Design of a helical minibinder for a Bacteroidota PIN domain nuclease

The starting design is a 63-residue minibinder that rests its first and third helices against a largely helical surface of the target, a PIN domain nuclease from Bacteroidota. All structures and outcomes here are model predictions, and experiments might show different effects on binding.

Target sequence: MGSKILIDTNVAIGYIGNCLSIQSMSKMDNLLDAQYHLSVINKIELLGYPNLEKVEEIKFNLFVNHSIMHQIDNKTIEKTIDIRKKHRIKLPDAILAATCLVNGLDILTLNTKDFKNIKGLKVIQPDSI

Starting binder sequence: QKKLTFRRFLELAARFLRENGGDVSEEEFEEAFKKFLKEILKEYKGSKNAKKYAEMLKKAFKK

Computed backbone of the complex, before any changes:
Amino acid sequence: MGSKILIDTNVAIGYIGNCLSIQSMSKMDNLLDAQYHLSVINKIELLGYPNLEKVEEIKFNLFVNHSIMHQIDNKTIEKTIDIRKKHRIKLPDAILAATCLVNGLDILTLNTKDFKNIKGLKVIQPDSI
Amino acid sequence: QKKLTFRRFLELAARFLRENGGDVSEEEFEEAFKKFLKEILKEYKGSKNAKKYAEMLKKAFKK
């Protein structure tokens, strides 16, 4: 059983681009050698970028293929609707939050404020792993 | 023991692609790729991740 952490797109981009702090990069190395989770939203954001350079594309593809991937099923849709009724949150972020709640995952993100106050959701920054 | 982190693996894969993704035949690419995988498995012998990452890369380059 690996970690129960879903990685937000901004953290994935920062890690692959070597743009996180030295401490965050080190903690991410340990996490990624074990187990991590993504949503299909994260896959779309990483790989759906226009004019993505070939080297970046292969790195993103490997990152996605190494993950445990979560689809947007009916339970996730219903939870997403509930979250958006209760919070001012962008649709992609609401889907990520819902995915975490229905699957028992914590979210790892650089933008913790977007997920603040969502009941039951643990929000982690890379430095805090 | 030399540990193969996922980050180091991404760097090695990116370098391989940059060096071998240009004007080479499919046969030359495949030969270079097999050699690259052998070198990784040899250099990181005993690392639990080396075989796993090599398999991931084979799948990523599969036609």
């Amino acid at each position: 059983m690996g970690s129960k952490i879903l990685i937000d797109t901004n953290v994935a981009i920062g890690y692959i681009g070597n743009c996180l702090s030295i401490q965050s990069m080190s903690k991410m190395d340990n996490l990624l050698d074990a187990q991590y989770h993504l949503s299909v939203i994260n896959k779309i954001e990483l790989l759906g970028y226009p004019n993505l350079e070939k080297v970046e594309e292969i790195k993103f593809n490997l990152f996605v293929n190494h993950s445990i991937m979560h689809q947007i099923d009916n339970k996730t849709i219903e939870k997403t609707i509930d979250i958006r009724k209760k919070h001012r949150i962008k649709l992609p972020d609401a889907i990520l939050a819902a995915t975490c709640l229905v699957n028992g995952l914590d979210i790892l993100t650089l933008n913790t404020k977007d997920f603040k106050n969502i009941k039951g959701l643990k929000v982690i920054q890379p430095d805090s792993i | 023991q030399k540990k193969l982190t996922f980050r180091r693996f991404l760097e090695l894969a990116a370098r391989f692609l940059r060096e071998n993704g240009g004007d080479v035949s499919e046969e030359e690419f495949e030969e270079a790729f097999k050699k690259f995988l052998k070198e990784i498995l040899k250099e990181y012998k005993g690392s639990k991740n080396a075989k796993k990452y090599a398999e991931m890369l084979k799948k990523a380059f599969k036609k």

From helix 1, the binder's F6 sits among the target's L32, L62, F63 and H66, while its F9, L10 and L17 lie along the target's I58, K59 and L62. From helix 3, the binder's M56, L57 and F61 meet the target's H66, L62 and I58, respectively. At the polar edge, the binder's R7 forms a salt bridge with the target's D29, and its K3 and Y53 engage the target's D33. Each variant changes only the binder, and is made from and compared with the best design so far.

The first variant combines F6→E, R7→L and L17→V. Alongside its nonpolar contacts, F6 makes a backbone hydrogen bond to the target's D33. R7 reaches the target's Y15, M25 and D29, and L17 touches the target's I58. The variant ranks far worse, and the model cannot place it reliably on the target. Putting a charge among hydrophobic residues and removing a salt bridge are both plausible costs, but their effects cannot be separated.

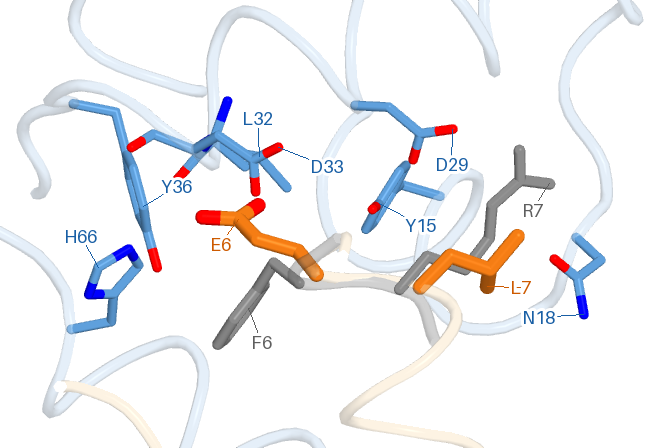
F6→E and R7→L, laid onto the earlier design's pose near the target's Y15, D29, L32 and H66, with old side chains gray, new ones orange and target residues blue. Only one of the repeated predictions is pictured each time, with dashes for its possible hydrogen bonds; the text counts only contacts that most of the models share.

R7→K alone replaces the arginine that pairs with the target's D29, lies against its Y15 and M25, and makes a backbone hydrogen bond to that tyrosine. This ranks far higher and becomes the best design so far. Lysine keeps the salt bridge and the contact with D29 while giving up the others. The charge pair may be what matters most here, with the slimmer side chain fitting more easily, though the contacts alone do not explain so large a gain.

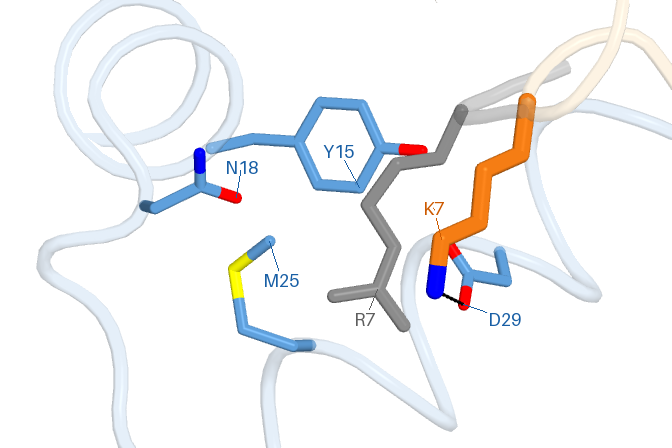
R7→K beside the target's Y15, M25 and D29.

In helix 3, A60→E lengthens a residue that only grazes the target's I58, N61 and L62. The result ranks lower, so alanine stays. The glutamate lies against the target's I58 and hydrogen-bonds to its N61. These added contacts do not account for the drop, although the cost of taking a carboxylate partly out of water might.

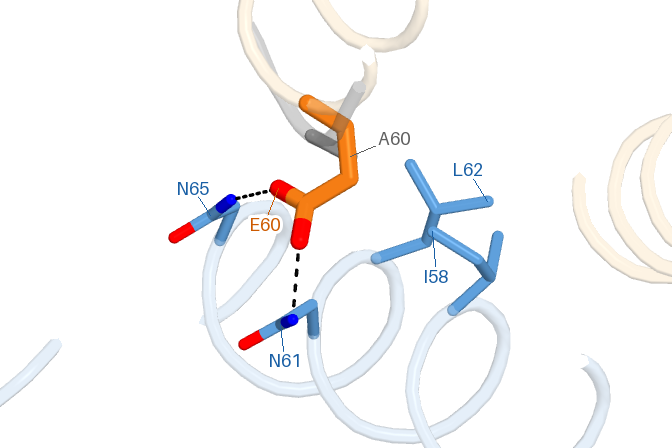
A60→E with the target's I58, N61, L62 and N65.

Next come L10→N, Y53→W and F61→L. In the best design so far, L10 rests against the target's K59 and L62, Y53 against its H66, and F61 against its I58. The combination ranks far worse and yields no dependable binding geometry. Asparagine seems a poor substitute for leucine in a greasy contact, but either aromatic replacement could also be responsible.

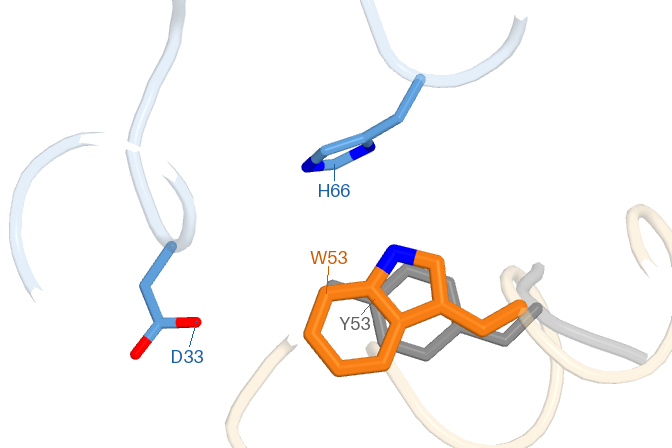
Y53→W near the target's D33 and H66.

A14→S adds a hydroxyl to a helix 1 residue in light contact with the target's V55 and K59. It ranks worse and is dropped. Serine brushes the same residues, while the binder's A60 gains contact with the target's N61 and its L17 loses contact with the target's K54. The hydroxyl finds no hydrogen-bond partner on the target, and serine favors a helix less than alanine does, which may explain the decline.

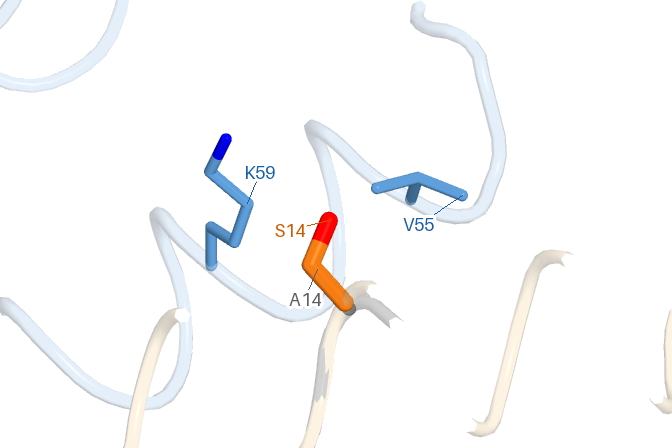
A14→S facing the target's V55 and K59.

Y53→S removes the binder ring that leans on the target's H66. This single change ranks far lower. Serine makes no lasting contact with the target, and the losses spread: the binder's L17 leaves the target's I58, and its M56 leaves the target's L62. The tyrosine therefore appears to help seat both helices as well as covering the histidine.

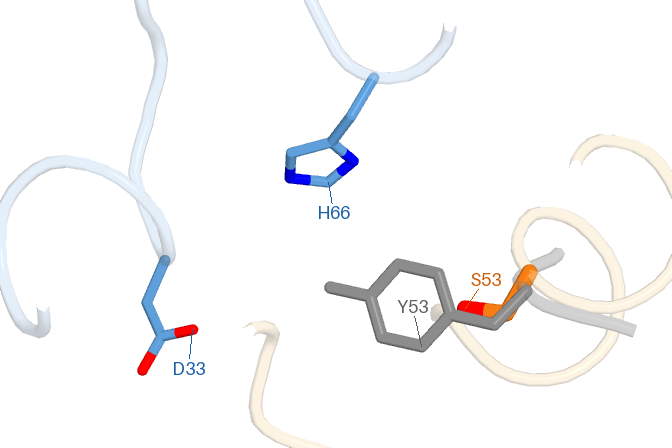
Y53→S with the target's D33 and H66.

Another variant joins L10→S, K52→E and L57→A. L10 contacts the target's K59 and L62, L57 contacts its I58 and L62, and K52 just reaches its H66. Together the changes rank far worse. S10 and A57 retain only faint contact, and E52 stays as peripheral as the lysine. Thinning the nonpolar cover over the target's L62 from both helices is a likely cause, though the charge reversal may contribute.

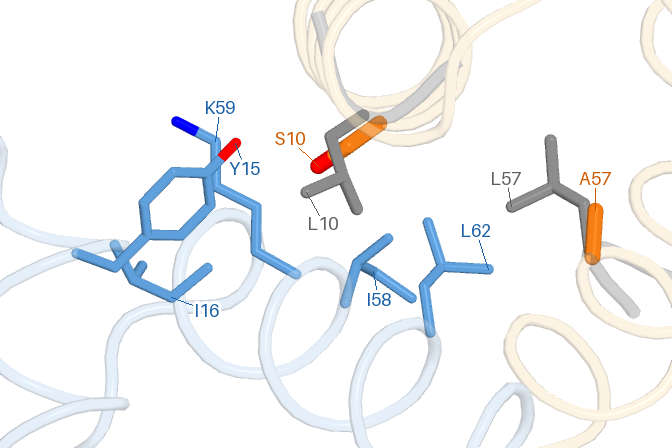
L10→S and L57→A around the target's I58, K59 and L62.

K7→Q, K52→R and Y53→H alter the salt bridge to the target's D29, a glancing contact with its H66, and the ring resting on that histidine. The variant ranks far lower. Q7 hydrogen-bonds with the target's Y15 and D29, R52 bonds to the backbone of its D33 and A34, and H53 hardly reaches the surface. The binder shifts, making new contacts near its N-terminus while its F6 and F9 come off the target's L62. The new hydrogen bonds apparently do not compensate for the lost charge pair and packing.

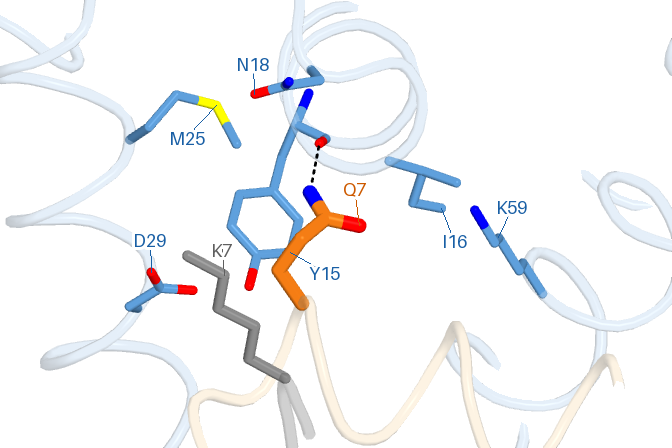
K7→Q near the target's Y15, N18, M25 and D29.

Within helix 1, F6→Y, F9→E and A14→L are made together. Both phenylalanines touch the target's L62, F6 also meets its L32, F63 and H66, and A14 skims its V55 and K59. This design ranks far worse, with no trustworthy placement on the target. A hydroxyl or charge on the hydrophobic face could be to blame, as could crowding by the larger residue at position 14.

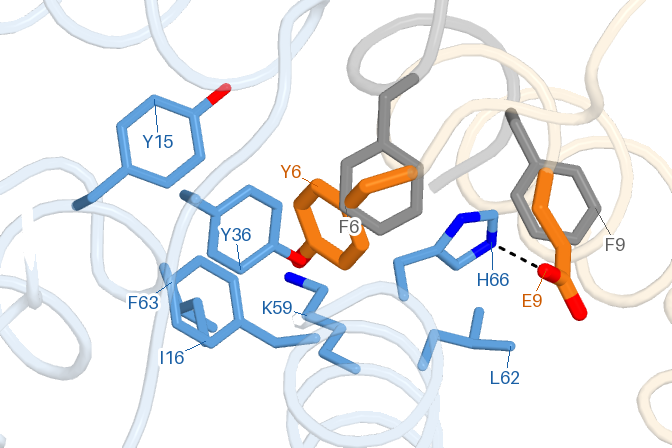
F6→Y and F9→E near the target's Y36, L62, F63 and H66.

The next set is L17→Q, K52→R and A60→E. L17 now lies against the target's K54, V55 and I58, whereas K52 is only just in reach of its H66, and A60 of its I58, N61 and L62. The variant ranks higher, and all three changes join K7 in the best design so far. Q17 keeps the leucine's contacts, R52 hydrogen-bonds to the target's H66, and E60 lies across its I58, N61 and L62 with a hydrogen bond to N61. The binder's A14 settles against the target's K59, while its L57 eases away from the target's L62.

Glutamine may suit a partly exposed rim next to a lysine, and arginine offers reach and hydrogen-bond donors, but neither is tested alone. Since A60→E ranks lower by itself, it either depends on its companions or is outweighed by them.

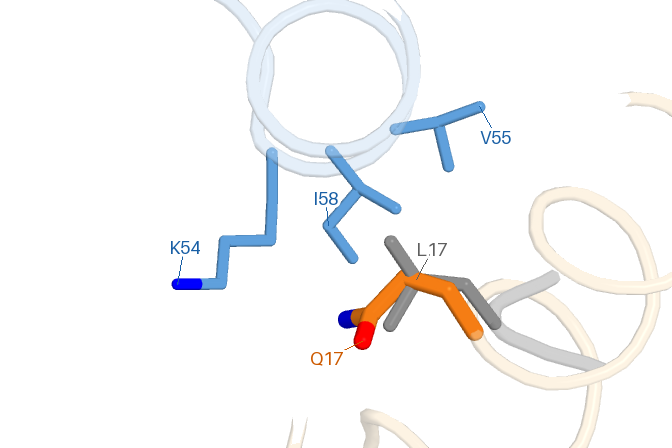
L17→Q against the target's K54, V55 and I58.

L57→W enlarges a binder residue that now only brushes the target's L62. It ranks far lower and is not kept. Tryptophan does make fuller contact with that leucine, but the binder's E60 loses the target's I58 and L62 and gains a hydrogen bond to its N65, and the binder's F61 also leaves I58. The bulky ring probably props the end of helix 3 away from the surface.

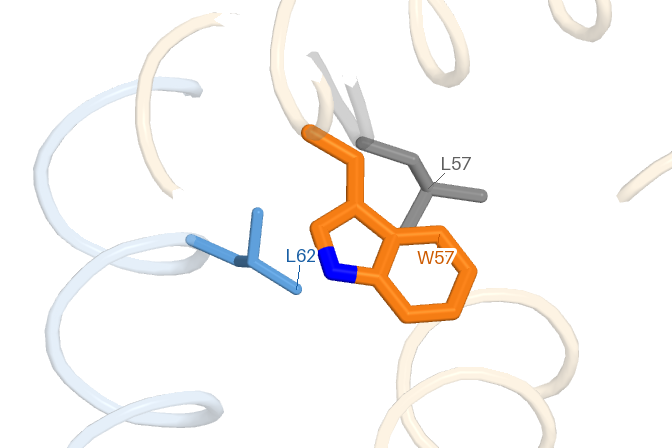
L57→W beside the target's L62.

K7→E reverses the charge on the binder's side of the salt bridge with the target's D29. The ranking is far worse. The two acidic groups now sit close together, and a new hydrogen bond from the binder's Y53 to the target's D33 does not rescue the design. Because the change is isolated, it is good evidence that replacing attraction with repulsion here weakens predicted binding.

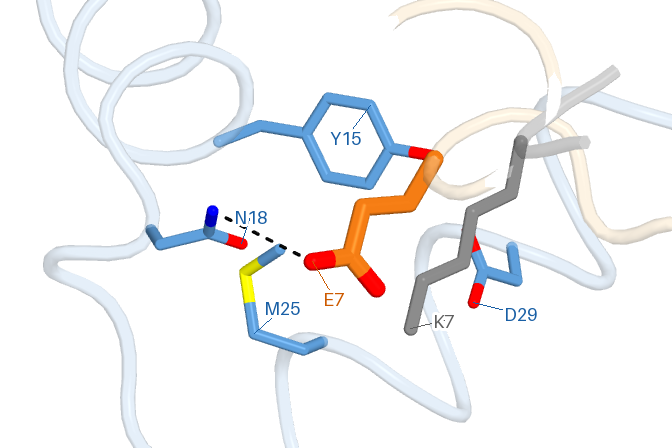
K7→E near the target's Y15, M25 and D29.

R8→D and L37→A change binder residues with no persistent target contact, and come with M56→L, at a residue spanning the target's L62, N65 and H66. The trio ranks lower. D8 and A37 remain off the interface, and L56 keeps the target's N65 and H66 but misses its L62. The binder's Y53 loses the target's H66, while its T5 and K7 gain contacts with the target's D29 and Y15, respectively. Methionine's flexible reach may matter, or the other changes may weaken the binder's own fold.

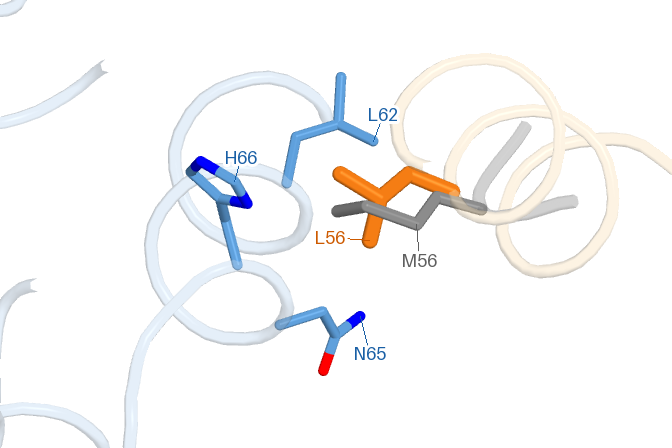
M56→L with the target's L62, N65 and H66.

F6→L, L57→G and E60→V replace the ring set among the target's L32, L62, F63 and H66, a light contact with its L62, and the glutamate bonded to its N61. This variant ranks far worse. L6 touches the target's Y36, F63 and H66 but not its L32 or L62. G57 has only marginal contact, and V60 meets the target's N61, L62 and N65 without a hydrogen bond. Leucine probably fills the phenylalanine's site less well, and glycine and valine may also destabilize helix 3.

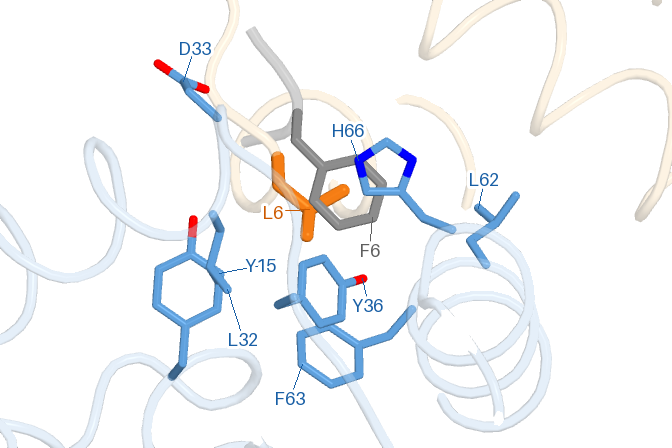
F6→L among the target's L32, Y36, L62, F63 and H66.

F9→W, R52→Y and Y53→W put larger aromatic groups at the binder's F9, which touches the target's L62, and at its R52 and Y53, which engage the target's H66. The design ranks far lower. Y52 and W53 both contact the histidine, and Y52 hydrogen-bonds to it, yet W9 scarcely reaches the target's L62. The binder's L57 regains that leucine, but its E60 loses it, and its A14 leaves the target's K59. The added bulk may disturb the seating of both helices.

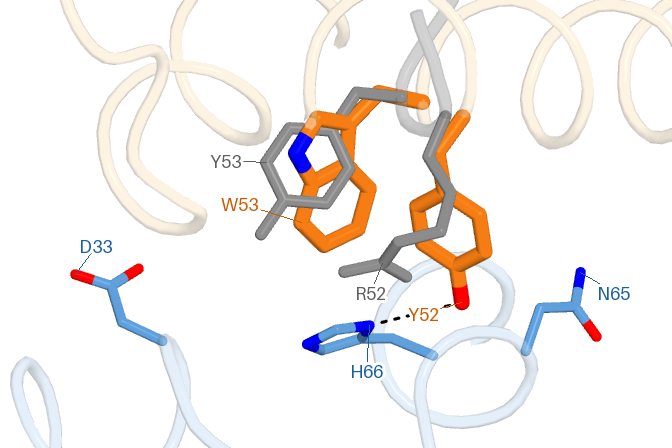
R52→Y and Y53→W near the target's D33, N65 and H66.

E60→D shortens the binder side chain that crosses the target's I58 and L62 and hydrogen-bonds to its N61. Though the charge is unchanged, the variant ranks far worse. Aspartate still touches N61 but bonds to the target's N65 instead and loses both nonpolar contacts, while the binder's L57 moves back onto the target's L62. If this position carries an acid, it seems to need glutamate's length, and aspartate's lower helix propensity may add to the cost.

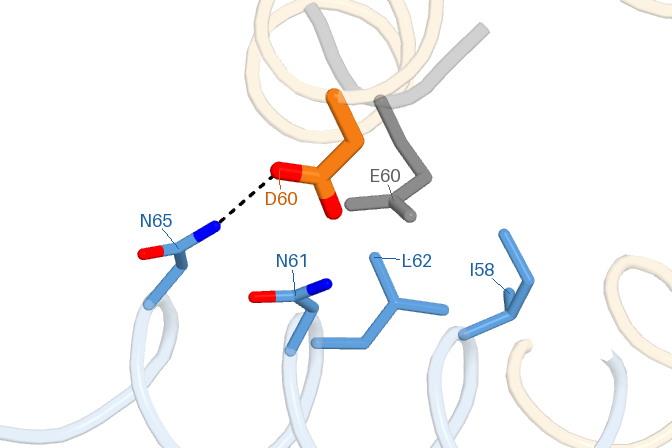
E60→D with the target's I58, N61, L62 and N65.

F6→L, L10→I and Q17→M all fall in helix 1. F6 and L10 share the target's L62, L10 also meets its K59, and Q17 spans its K54, V55 and I58. The result ranks far lower, and the binder shifts on the target. L6 trades the target's L62 for its Y36, I10 adds its F63, and M17 keeps only its I58. The binder's F9 and M56 also lose the target's L62, which suggests that side chain shape matters here as well as hydrophobicity.

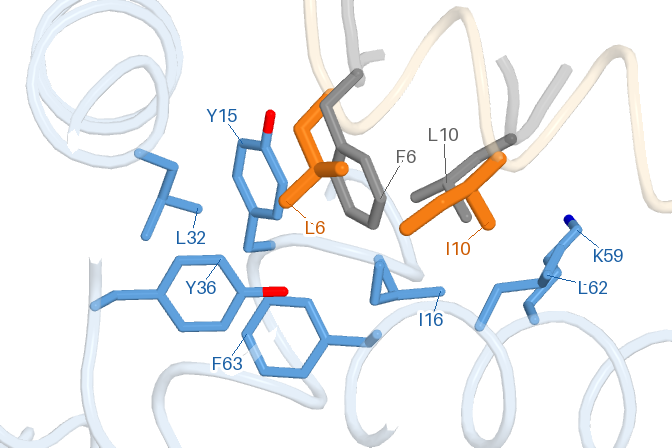
F6→L and L10→I around the target's L32, Y36, K59, L62 and F63.

The best design overall carries R7→K, L17→Q, K52→R and A60→E. It ranks far higher than the start, and its interface is predicted with confidence.

Final binder sequence: QKKLTFKRFLELAARFQRENGGDVSEEEFEEAFKKFLKEILKEYKGSKNAKRYAEMLKKEFKK

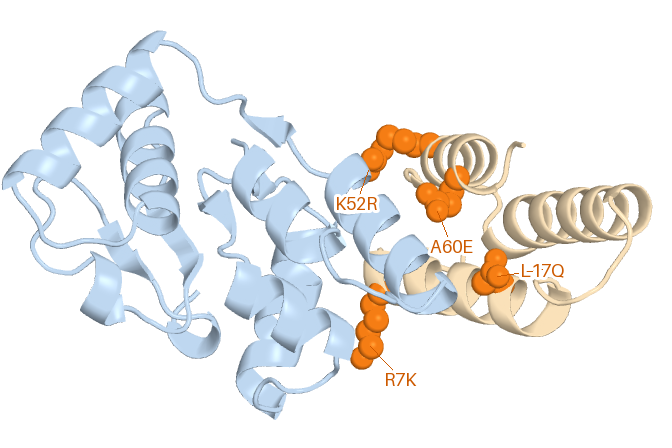
The final complex, with the target pale blue, the binder pale orange and the side chains that differ from the start as orange spheres.

The predictions favor a binder that covers the target's L62 and its neighbors with well-fitted nonpolar side chains. The binder's F6, F9, L10 and M56 do this, with F61 on the target's I58, although the evidence for each comes from combined changes. Single changes give firmer support for the rest: a positive charge at binder position 7 opposite the target's D29, preferably lysine, tyrosine at 53 against the target's H66, alanine over serine at 14, and leucine over tryptophan at 57.

At the rim, the predictions favor the binder's Q17, R52 and E60 as a set, reaching the target's K54, H66 and N61, respectively. They disfavor an acid facing the target's D29, aspartate at binder position 60, small or polar residues in the hydrophobic center, and extra bulk that gains a local contact while pulling neighboring residues off the target.